Substitutions in a minibinder against a class I SAM-dependent methyltransferase

The target is a class I SAM-dependent methyltransferase from Actinomycetes.

Target sequence: MAGPADRIAWAVETMRVDPSDRVLEVGCGHGVAVTLIAEQLDGGRIVGVDRSPKMVAAAARRNAAFVESGVATFHCAELADLDLTGEFDKVLGIHVPVFARGEPARELAALRTRLTRGGLLFLSYQPLEPGHVPSIADRLSAVLNDNGFGVRNVAIADLPSGTTLCVTAEIA

Starting binder sequence: LNPESFEITLTTRSDRVVVAIEMLEDGGRISFRVTAYRRDARTGELGAPEATRTVDTLADAYRVAYEQYKATVRKLAASE

Folding the sequences together gives this model.
């Protein structure tokens, strides 16, 4: 698998999704990761969030069967303003800008209240320059640590589409 | 951060190269020990350290870890 799909598939692979997991994807875009995760669920569920109504509509169309069955649901919202009452076992963000650049304190506070005990946050990036992998890992570690998380692992893959990292974090 | 609970592992997709970053604290001074290993494909066990280096910042630790990761991957490719 080459191109943008290979980096999405790899990020989902690093999550080690359990069939009973309750999963949140922030910045779900066209819903490709939602499809890959929903295919692995049996008793679990996935919620996709994106600030773009156009992306949410596209994601819901892509995942129509999962939406009809109740496995997948979608919300158009800013992450910092999410009004979700459920808790999640795993949260995924692929190329979500605010974590790599910006001030994500509100976003991370919102995620912290949405994770179960032992829940994990996965943040994945494929920089244009592979040499930026260390600086991205350092930046993510700093913002996560400053906001009540700790980095558990950094996974790296040299994919056909480029060098990709995924940071796994847990509540500190 | 708790020094005793702080450990970050960089692994390959194939799980054959592991680079560990351990935070060390000595008298309030923080440093990071970066150690690269090969994982034996048959046993899953880590071999002797391929490289070890201590640096003063986490930023440098990630930089060194990525350099050691790439160097170790090259060694594996050359030996196969």
């Amino acid at each position: 698998m080459a191109g943008p799909a290979d980096r999405i598939a790899w990020a989902v692979e690093t999550m080690r999704v359990d069939p009973s997991d309750r999963v949140l994807e922030v910045g779900c875009g066209h819903g490709v990761a939602v499809t890959l995760i929903a295919e692995q669920l049996d008793g679990g569920r996935i919620v996709g969030v994106d600030r773009s109504p156009k992306m949410v509509a596209a994601a819901a169309r892509r995942n129509a069967a999962f939406v009809e069955s109740g496995v997948a649901t979608f919300h158009c919202a800013e992450l910092a303003d999410l009004d979700l009452t459920g808790e999640f076992d795993k949260v995924l963000g692929i190329h979500v800008p605010v974590f790599a650049r910006g001030e994500p304190a509100r976003e991370l506070a919102a995620l912290r209240t949405r994770l179960t005990r032992g829940g994990l946050l996965f943040l994945s990036y494929q920089p244009l320059e592979p040499g930026h992998v260390p600086s991205i890992a350092d930046r993510l570690s700093a913002v996560l640590n400053d906001n009540g998380f700790g980095v558990r692992n950094v996974a790296i893959a040299d994919l056909p589409s480029g060098t990709t990292l995924c940071v796994t974090a847990e509540i500190a | 951060l708790n020094p005793e609970s702080f450990e970050i592992t960089l692994t390959t997709r194939s799980d054959r190269v592991v680079v560990a970053i351990e935070m060390l604290e000595d008298g309030g001074r923080i440093s990071f020990r970066v150690t690269a290993y090969r994982r034996d494909a048959r046993t899953g066990e880590l071999g002797a350290p391929e490289a070890t280096r201590t640096v003063d910042t986490l930023a440098d630790a990630y930089r060194v870890a990525y350099e050691q990761y790439k160097a170790t991957v090259r060694k594996l490719a050359a030996s196969e």

All structures and effects on binding described here come from computational prediction, and none was measured.

1. Changing Tyr66 to Phe in the binder's first helix was predicted to be strongly deleterious. The tyrosine had rested against the target's Pro130, Val133, Pro134 and Ile156, whereas the variant could not be placed reliably on the target. Phenylalanine keeps the ring, so the missing hydroxyl probably mattered, even on this largely nonpolar patch.

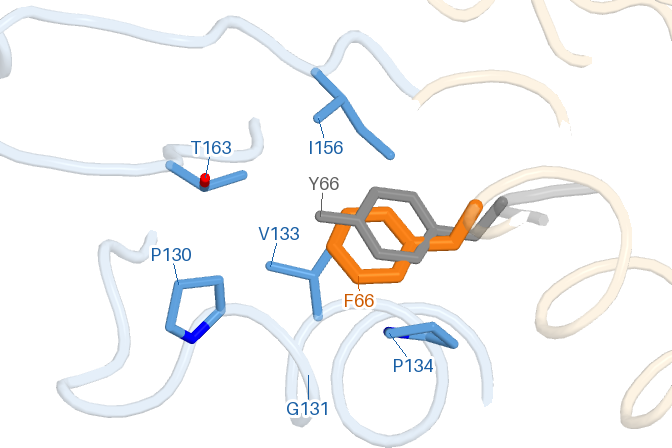
Tyr66 to Phe near the target's Pro130, Val133, Pro134 and Ile156, with the old side chain in gray, the new one in orange and target residues in blue. In every panel, a dashed line is a polar contact in that particular model; the text counts only contacts that most of the models share.

2. Leu58 to Asn, in the same helix, was computed to be highly unfavorable. Leucine had only grazed the target's Asp138 and Ser141, yet asparagine left the binding mode uncertain. Such light contacts hardly explain the result; leucine may instead help hold the helix in position.

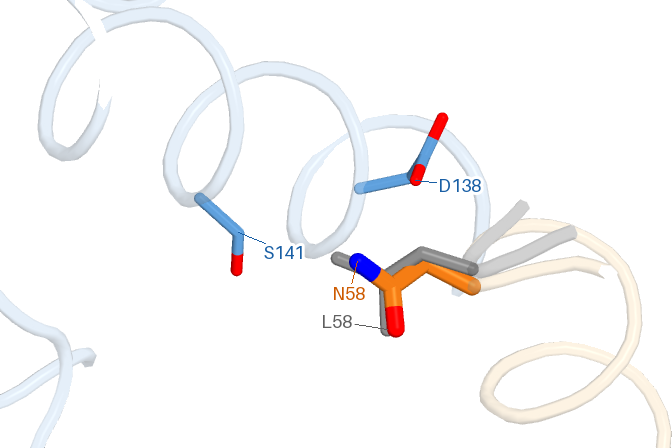
Leu58 to Asn beside the target's Asp138 and Ser141.

3. Replacing Leu10 with Asp in the binder's first strand was predicted to destabilize the complex severely. Leucine had covered the target's Val154 and Ile156, and no dependable arrangement emerged without it. Burying a carboxylate against these hydrophobic side chains would likely cost hydration with nothing in return.

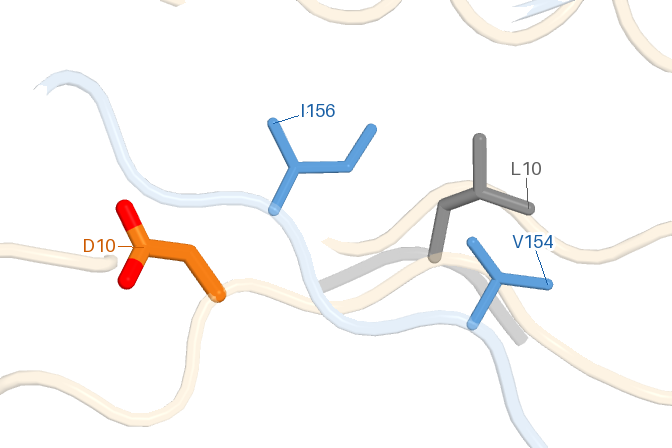
Leu10 to Asp near the target's Val154 and Ile156, with the variant laid onto the parent's pose.

4. Leu58 to Phe, Tyr62 to Val and Arg63 to Tyr, all in the first helix, were together predicted to be very deleterious. Tyr62 had lain against the target's Pro134, Ala137, Asp138 and Val154 and hydrogen-bonded to Ser141, while the other residues made only marginal contact. The variant had no well-defined placement. Valine has neither tyrosine's reach nor its hydroxyl, but the loss cannot be assigned to any one substitution.

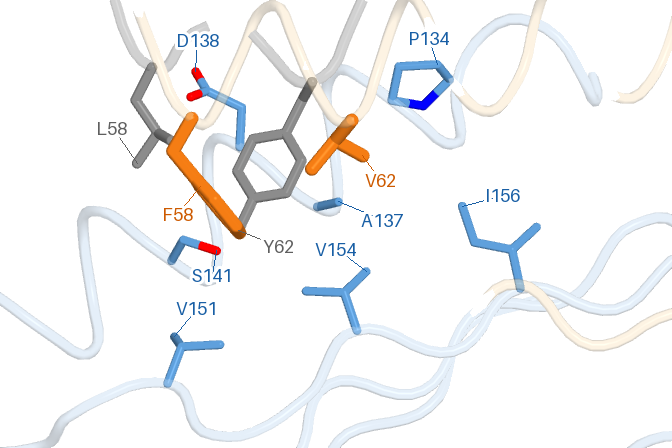
Tyr62 to Val and Leu58 to Phe near the target's Pro134, Ala137, Asp138, Ser141 and Val154.

5. On its own, Tyr62 to His was computed to be strongly unfavorable, and the model could not settle on a complex. Histidine is aromatic and can form hydrogen bonds, but it is shorter and more polar. It probably could not both cover the target's helix and reach Ser141 as tyrosine had.

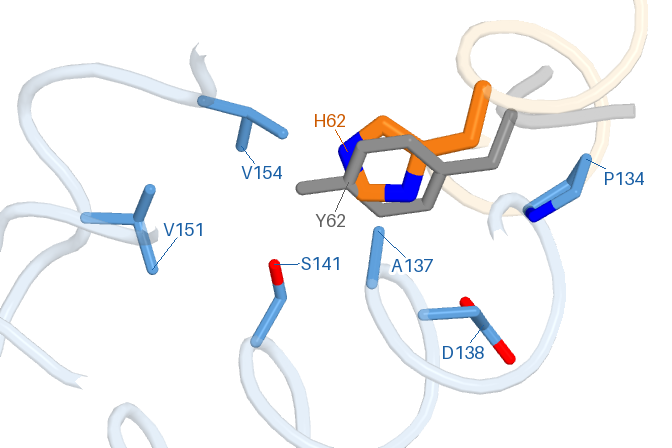
Tyr62 to His near the target's Pro134, Ala137, Asp138 and Ser141.

6. The next variant combined Arg13 to Trp, Tyr62 to Thr and Tyr69 to Val, and was predicted to destabilize the complex greatly. In the parent, the loop residue Arg13 leaned on the target's Trp10 and formed a salt bridge with Glu13, while Tyr69 in the first helix touched Ile156. The variant's position was unresolved. Losing the positive charge or either ring could have contributed.

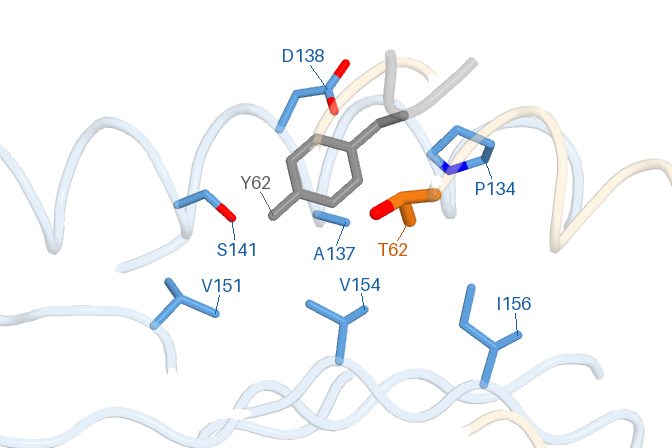
Tyr62 to Thr near the target's Pro134, Ala137, Asp138 and Ser141.

7. In the first strand, Ile8 to Trp was predicted to be highly deleterious. Isoleucine had contacted the target's Val151 and Val154, while tryptophan lay against Val154 and Ile156. The binder's Tyr66 also lost Val133 and Ile156, and its Tyr69 lost Ile156. The bulky indole appears to have shifted the binder at the expense of its helix contacts.

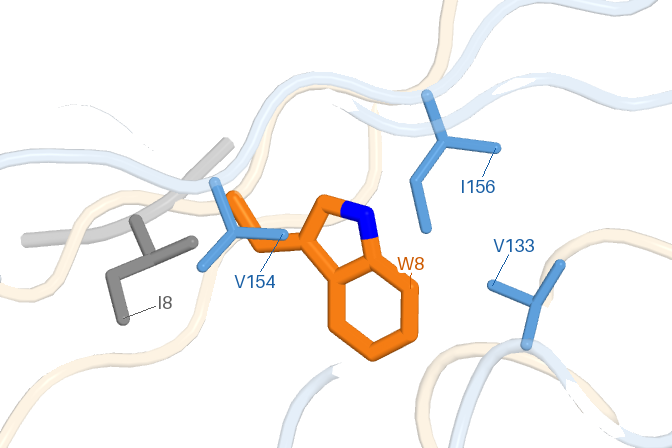
Ile8 to Trp near the target's Val133, Val154 and Ile156, with the parent laid onto the new pose.

8. Glu7 to Gln, Tyr66 to Glu and Tyr69 to Phe were jointly computed to be very unfavorable. Glu7, in a loop, had merely brushed the target's Val151 and Arg152, while both tyrosines had reached Ile156. No trustworthy complex was obtained. A charge in place of Tyr66's ring is a plausible cause, although this variant did not separate the substitutions.

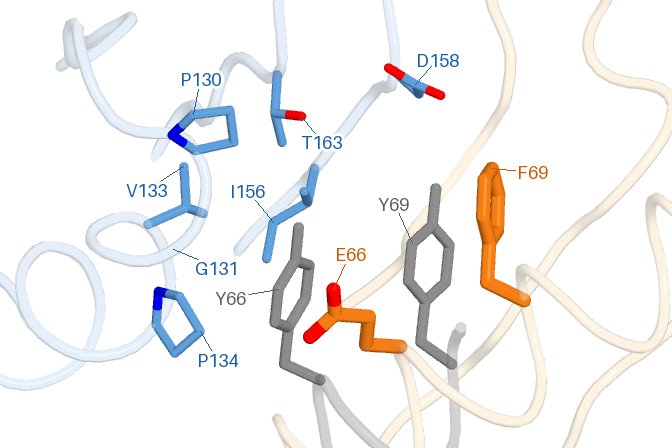
Tyr66 to Glu and Tyr69 to Phe near the target's Pro130, Val133, Pro134, Ile156 and Asp158.

9. At the binder's N-terminus, Leu1 to Lys was predicted to be deleterious, though less so than the preceding variants. Leucine had touched the target's Asn145, but lysine found no lasting partner. Its charged, flexible side chain may have preferred solvent.

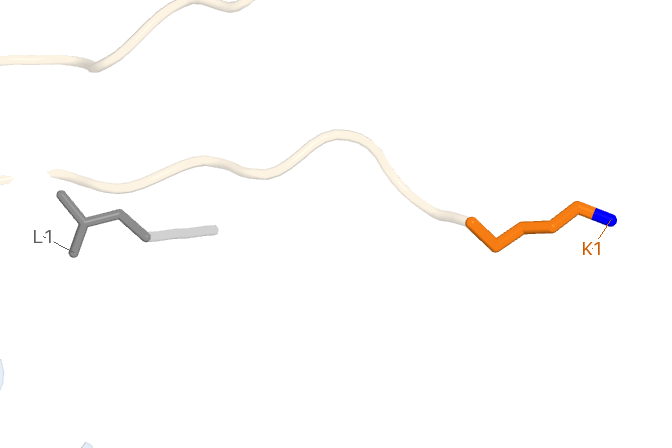
Leu1 to Lys, with the parent laid onto the new pose and no target residue close enough to be drawn.

10. Tyr69 to Lys was predicted to destabilize the complex substantially. The ring's contact with the target's Ile156 gave way to an uncertain binding mode. A flexible, charged chain presumably made a poorer cover for isoleucine than a broad aromatic face.

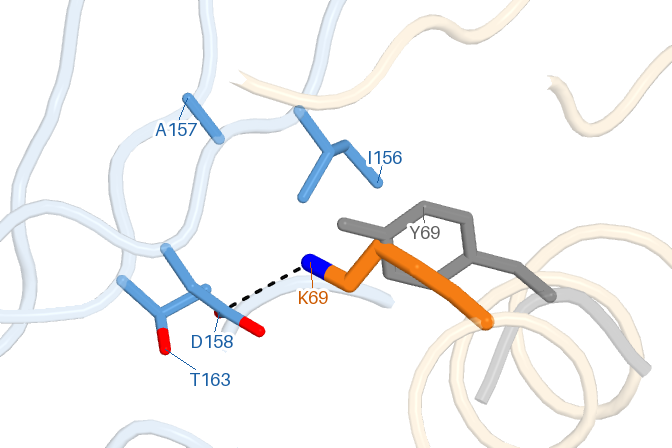
Tyr69 to Lys near the target's Ile156, Ala157 and Asp158.

11. Substituting Leu58 with Val was computed to be strongly unfavorable. The faint contacts with the target's Asp138 and Ser141 again offered little explanation for a variant that could not be docked reliably. Hydrophobicity alone was apparently insufficient, and leucine's shape or greater helix propensity may matter.

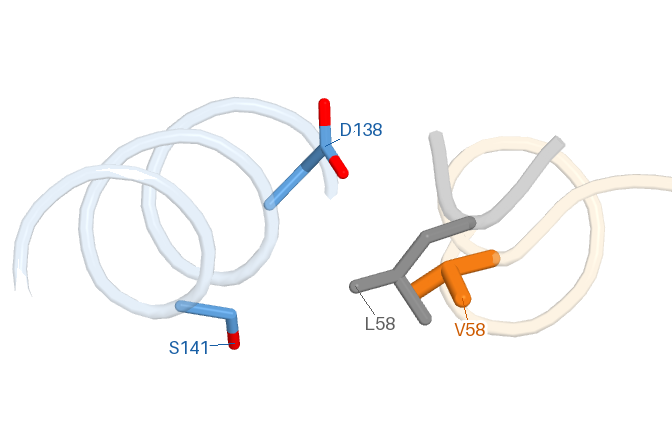
Leu58 to Val beside the target's Asp138 and Ser141.

12. For Tyr62 to Phe, the predicted effect was severely deleterious. The ring remained, but the hydroxyl that bonded to the target's Ser141 was gone, and the complex became ill-defined. Together with the histidine result, this suggests that the site needs a hydrogen-bonding group at tyrosine's full reach.

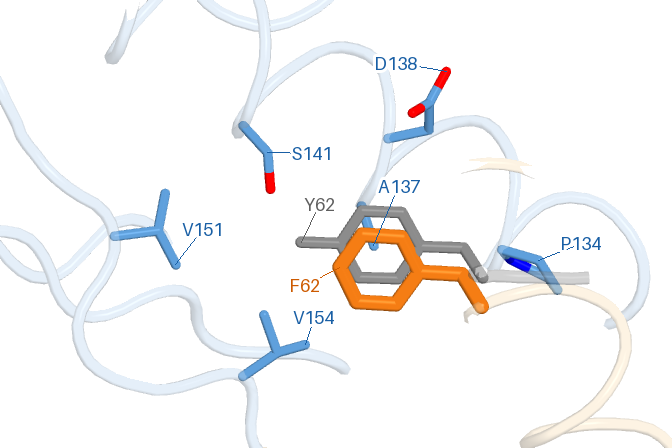
Tyr62 to Phe near the target's Pro134, Ala137, Asp138 and Ser141.

13. Arg38 to Ile, in the binder's third strand, was predicted to be beneficial. Neither residue made persistent contact with the target, so the interface does not explain the gain. Isoleucine's preference for strands may have helped the binder's fold. This variant became the parent.

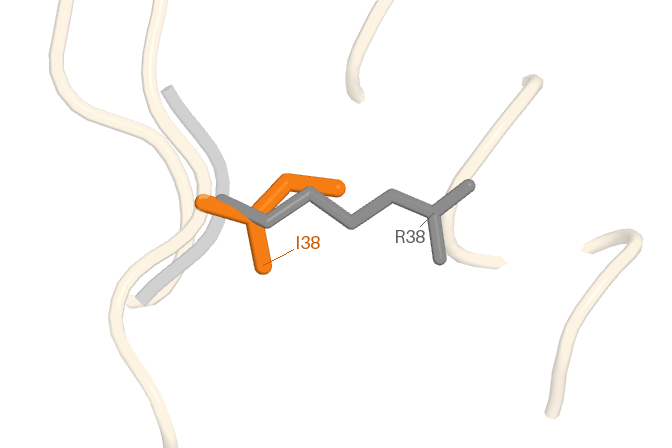
Arg38 to Ile, with no target residue close enough to be drawn.

14. Leu10 to Tyr was computed to be highly unfavorable. Tyrosine kept leucine's contact with the target's Ile156 but lost Val154. The binder's Phe6 gained a contact with Val151, while its Tyr66 came away from Val133 and Ile156. Taken with the aspartate result, this suggests that position 10 needs a nonpolar side chain small enough to let the helix sit close.

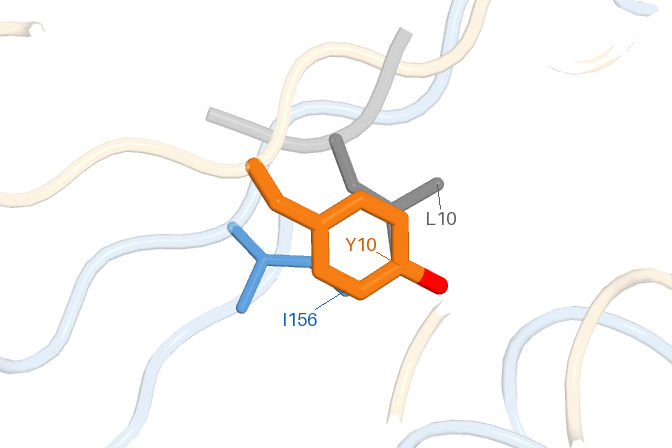
Leu10 to Tyr beside the target's Ile156, with the parent laid onto the new pose.

15. Ser5 to Phe and Thr12 to Asn, both in loops, together with Tyr69 to Phe, were predicted to stabilize the complex greatly. Position 5 had no consistent target contact before or after, and position 12 still only skimmed the target's Ile156. Phe69 retained the contact with Ile156 but gave up a hydrogen bond to Asp158 that tyrosine made in this parent, and the binder's Tyr66 lost its nonpolar contact with Pro130. These changes do not account for the gain, and no single substitution can be credited. Phe69 was evidently tolerated here, which adds to the suspicion on Glu66 in variant 8. All three substitutions were carried forward.

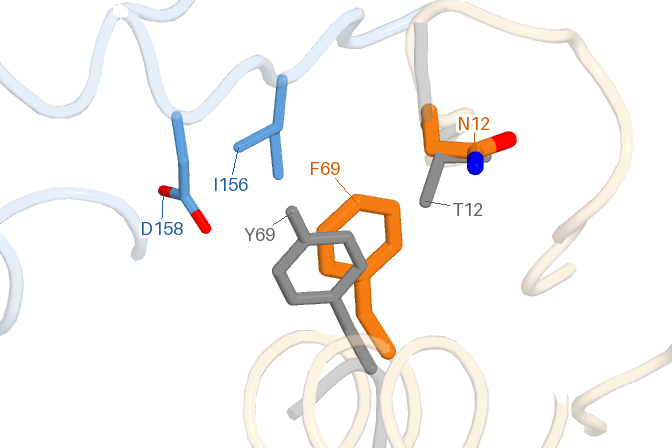
Tyr69 to Phe and Thr12 to Asn near the target's Ile156 and Asp158.

16. Tyr66 to Met was predicted to be strongly deleterious. In this parent, tyrosine hydrogen-bonded to the backbone of the target's Pro130 and nestled against Val133, Pro134 and Ile156. With methionine, no convincing placement was found. Like phenylalanine and glutamate, it cannot donate that side-chain hydrogen bond, which may explain why every replacement here fared poorly.

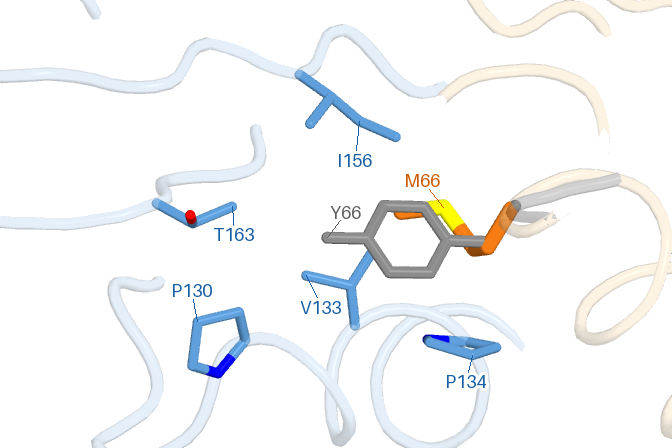
Tyr66 to Met near the target's Pro130, Val133, Pro134 and Ile156, with the variant laid onto the parent's pose.

17. Glu7 to Pro, in the loop before the first strand, was computed to be favorable. Glutamate had lightly touched the target's Val151 and Arg152, and proline touched only Arg152, just as lightly. The binder's Phe5 now settled against Gly150, Glu170 and Ala172, while its Tyr62 lost Val154. Proline restricts the backbone and may have steered the loop so that Phe5 met the target. This substitution was kept.

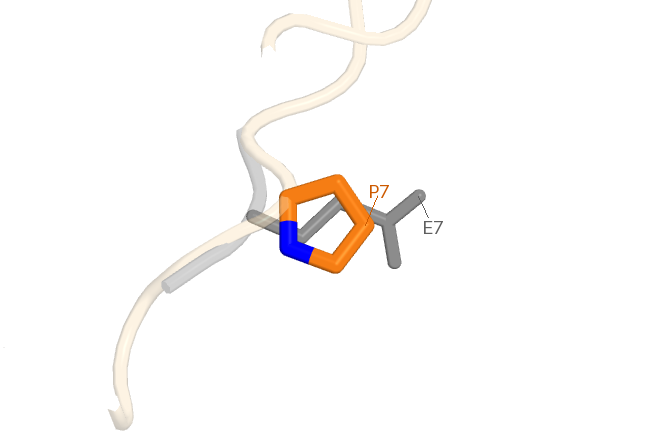
Glu7 to Pro, with no target residue close enough to be drawn.

Variant 17 was the best design overall, carrying Ser5 to Phe, Glu7 to Pro, Thr12 to Asn, Arg38 to Ile and Tyr69 to Phe. Its interface was modelled with confidence and computed to be far more favorable than that of the starting design.

Final binder sequence: LNPEFFPITLTNRSDRVVVAIEMLEDGGRISFRVTAYIRDARTGELGAPEATRTVDTLADAYRVAYEQFKATVRKLAASE

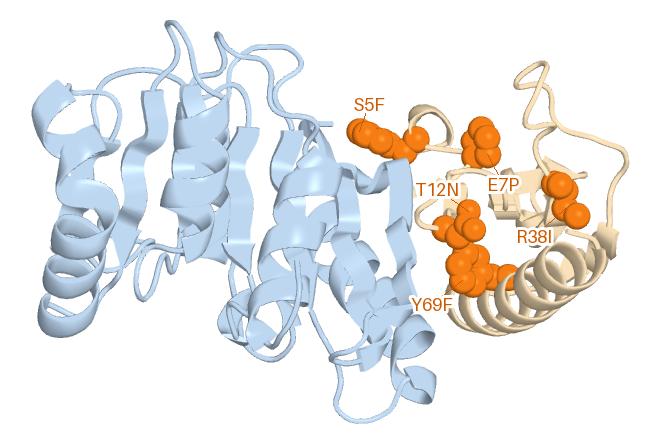
The final complex, with the target in pale blue, the binder in pale orange and the side chains that differ from the start as orange spheres.

For this target, the predictions favor a binder that pairs a strand with the target's Arg152 to Ile156 segment and lays a helix alongside it. The binder's Thr9 and Thr11 supply the backbone pairing and also hydrogen-bond to the target's Asn153. Ile8 and Leu10 provide medium-sized aliphatic side chains against the target's Val151 and Ile156, and the binder's Arg13 meets the target's Trp10 and Glu13, although it was never changed alone.

On the binder's helix, the predictions favor tyrosine at both 62 and 66, with rings against the target's helix and hydroxyls reaching its Ser141 and the Pro130 backbone, respectively. Position 69 suits an aromatic ring over the target's Ile156, with the hydroxyl apparently dispensable. Leucine is preferred at binder positions 1 and 58, and isoleucine over arginine at 38. Pro7 is favored in a loop that brings Phe5 against the target's Gly150, Glu170 and Ala172. The changes predicted to be worth avoiding are large rings at binder positions 8 and 10, charges facing the target's hydrophobic patch, and replacement of Leu58, Tyr62 or Tyr66, even by a close chemical relative.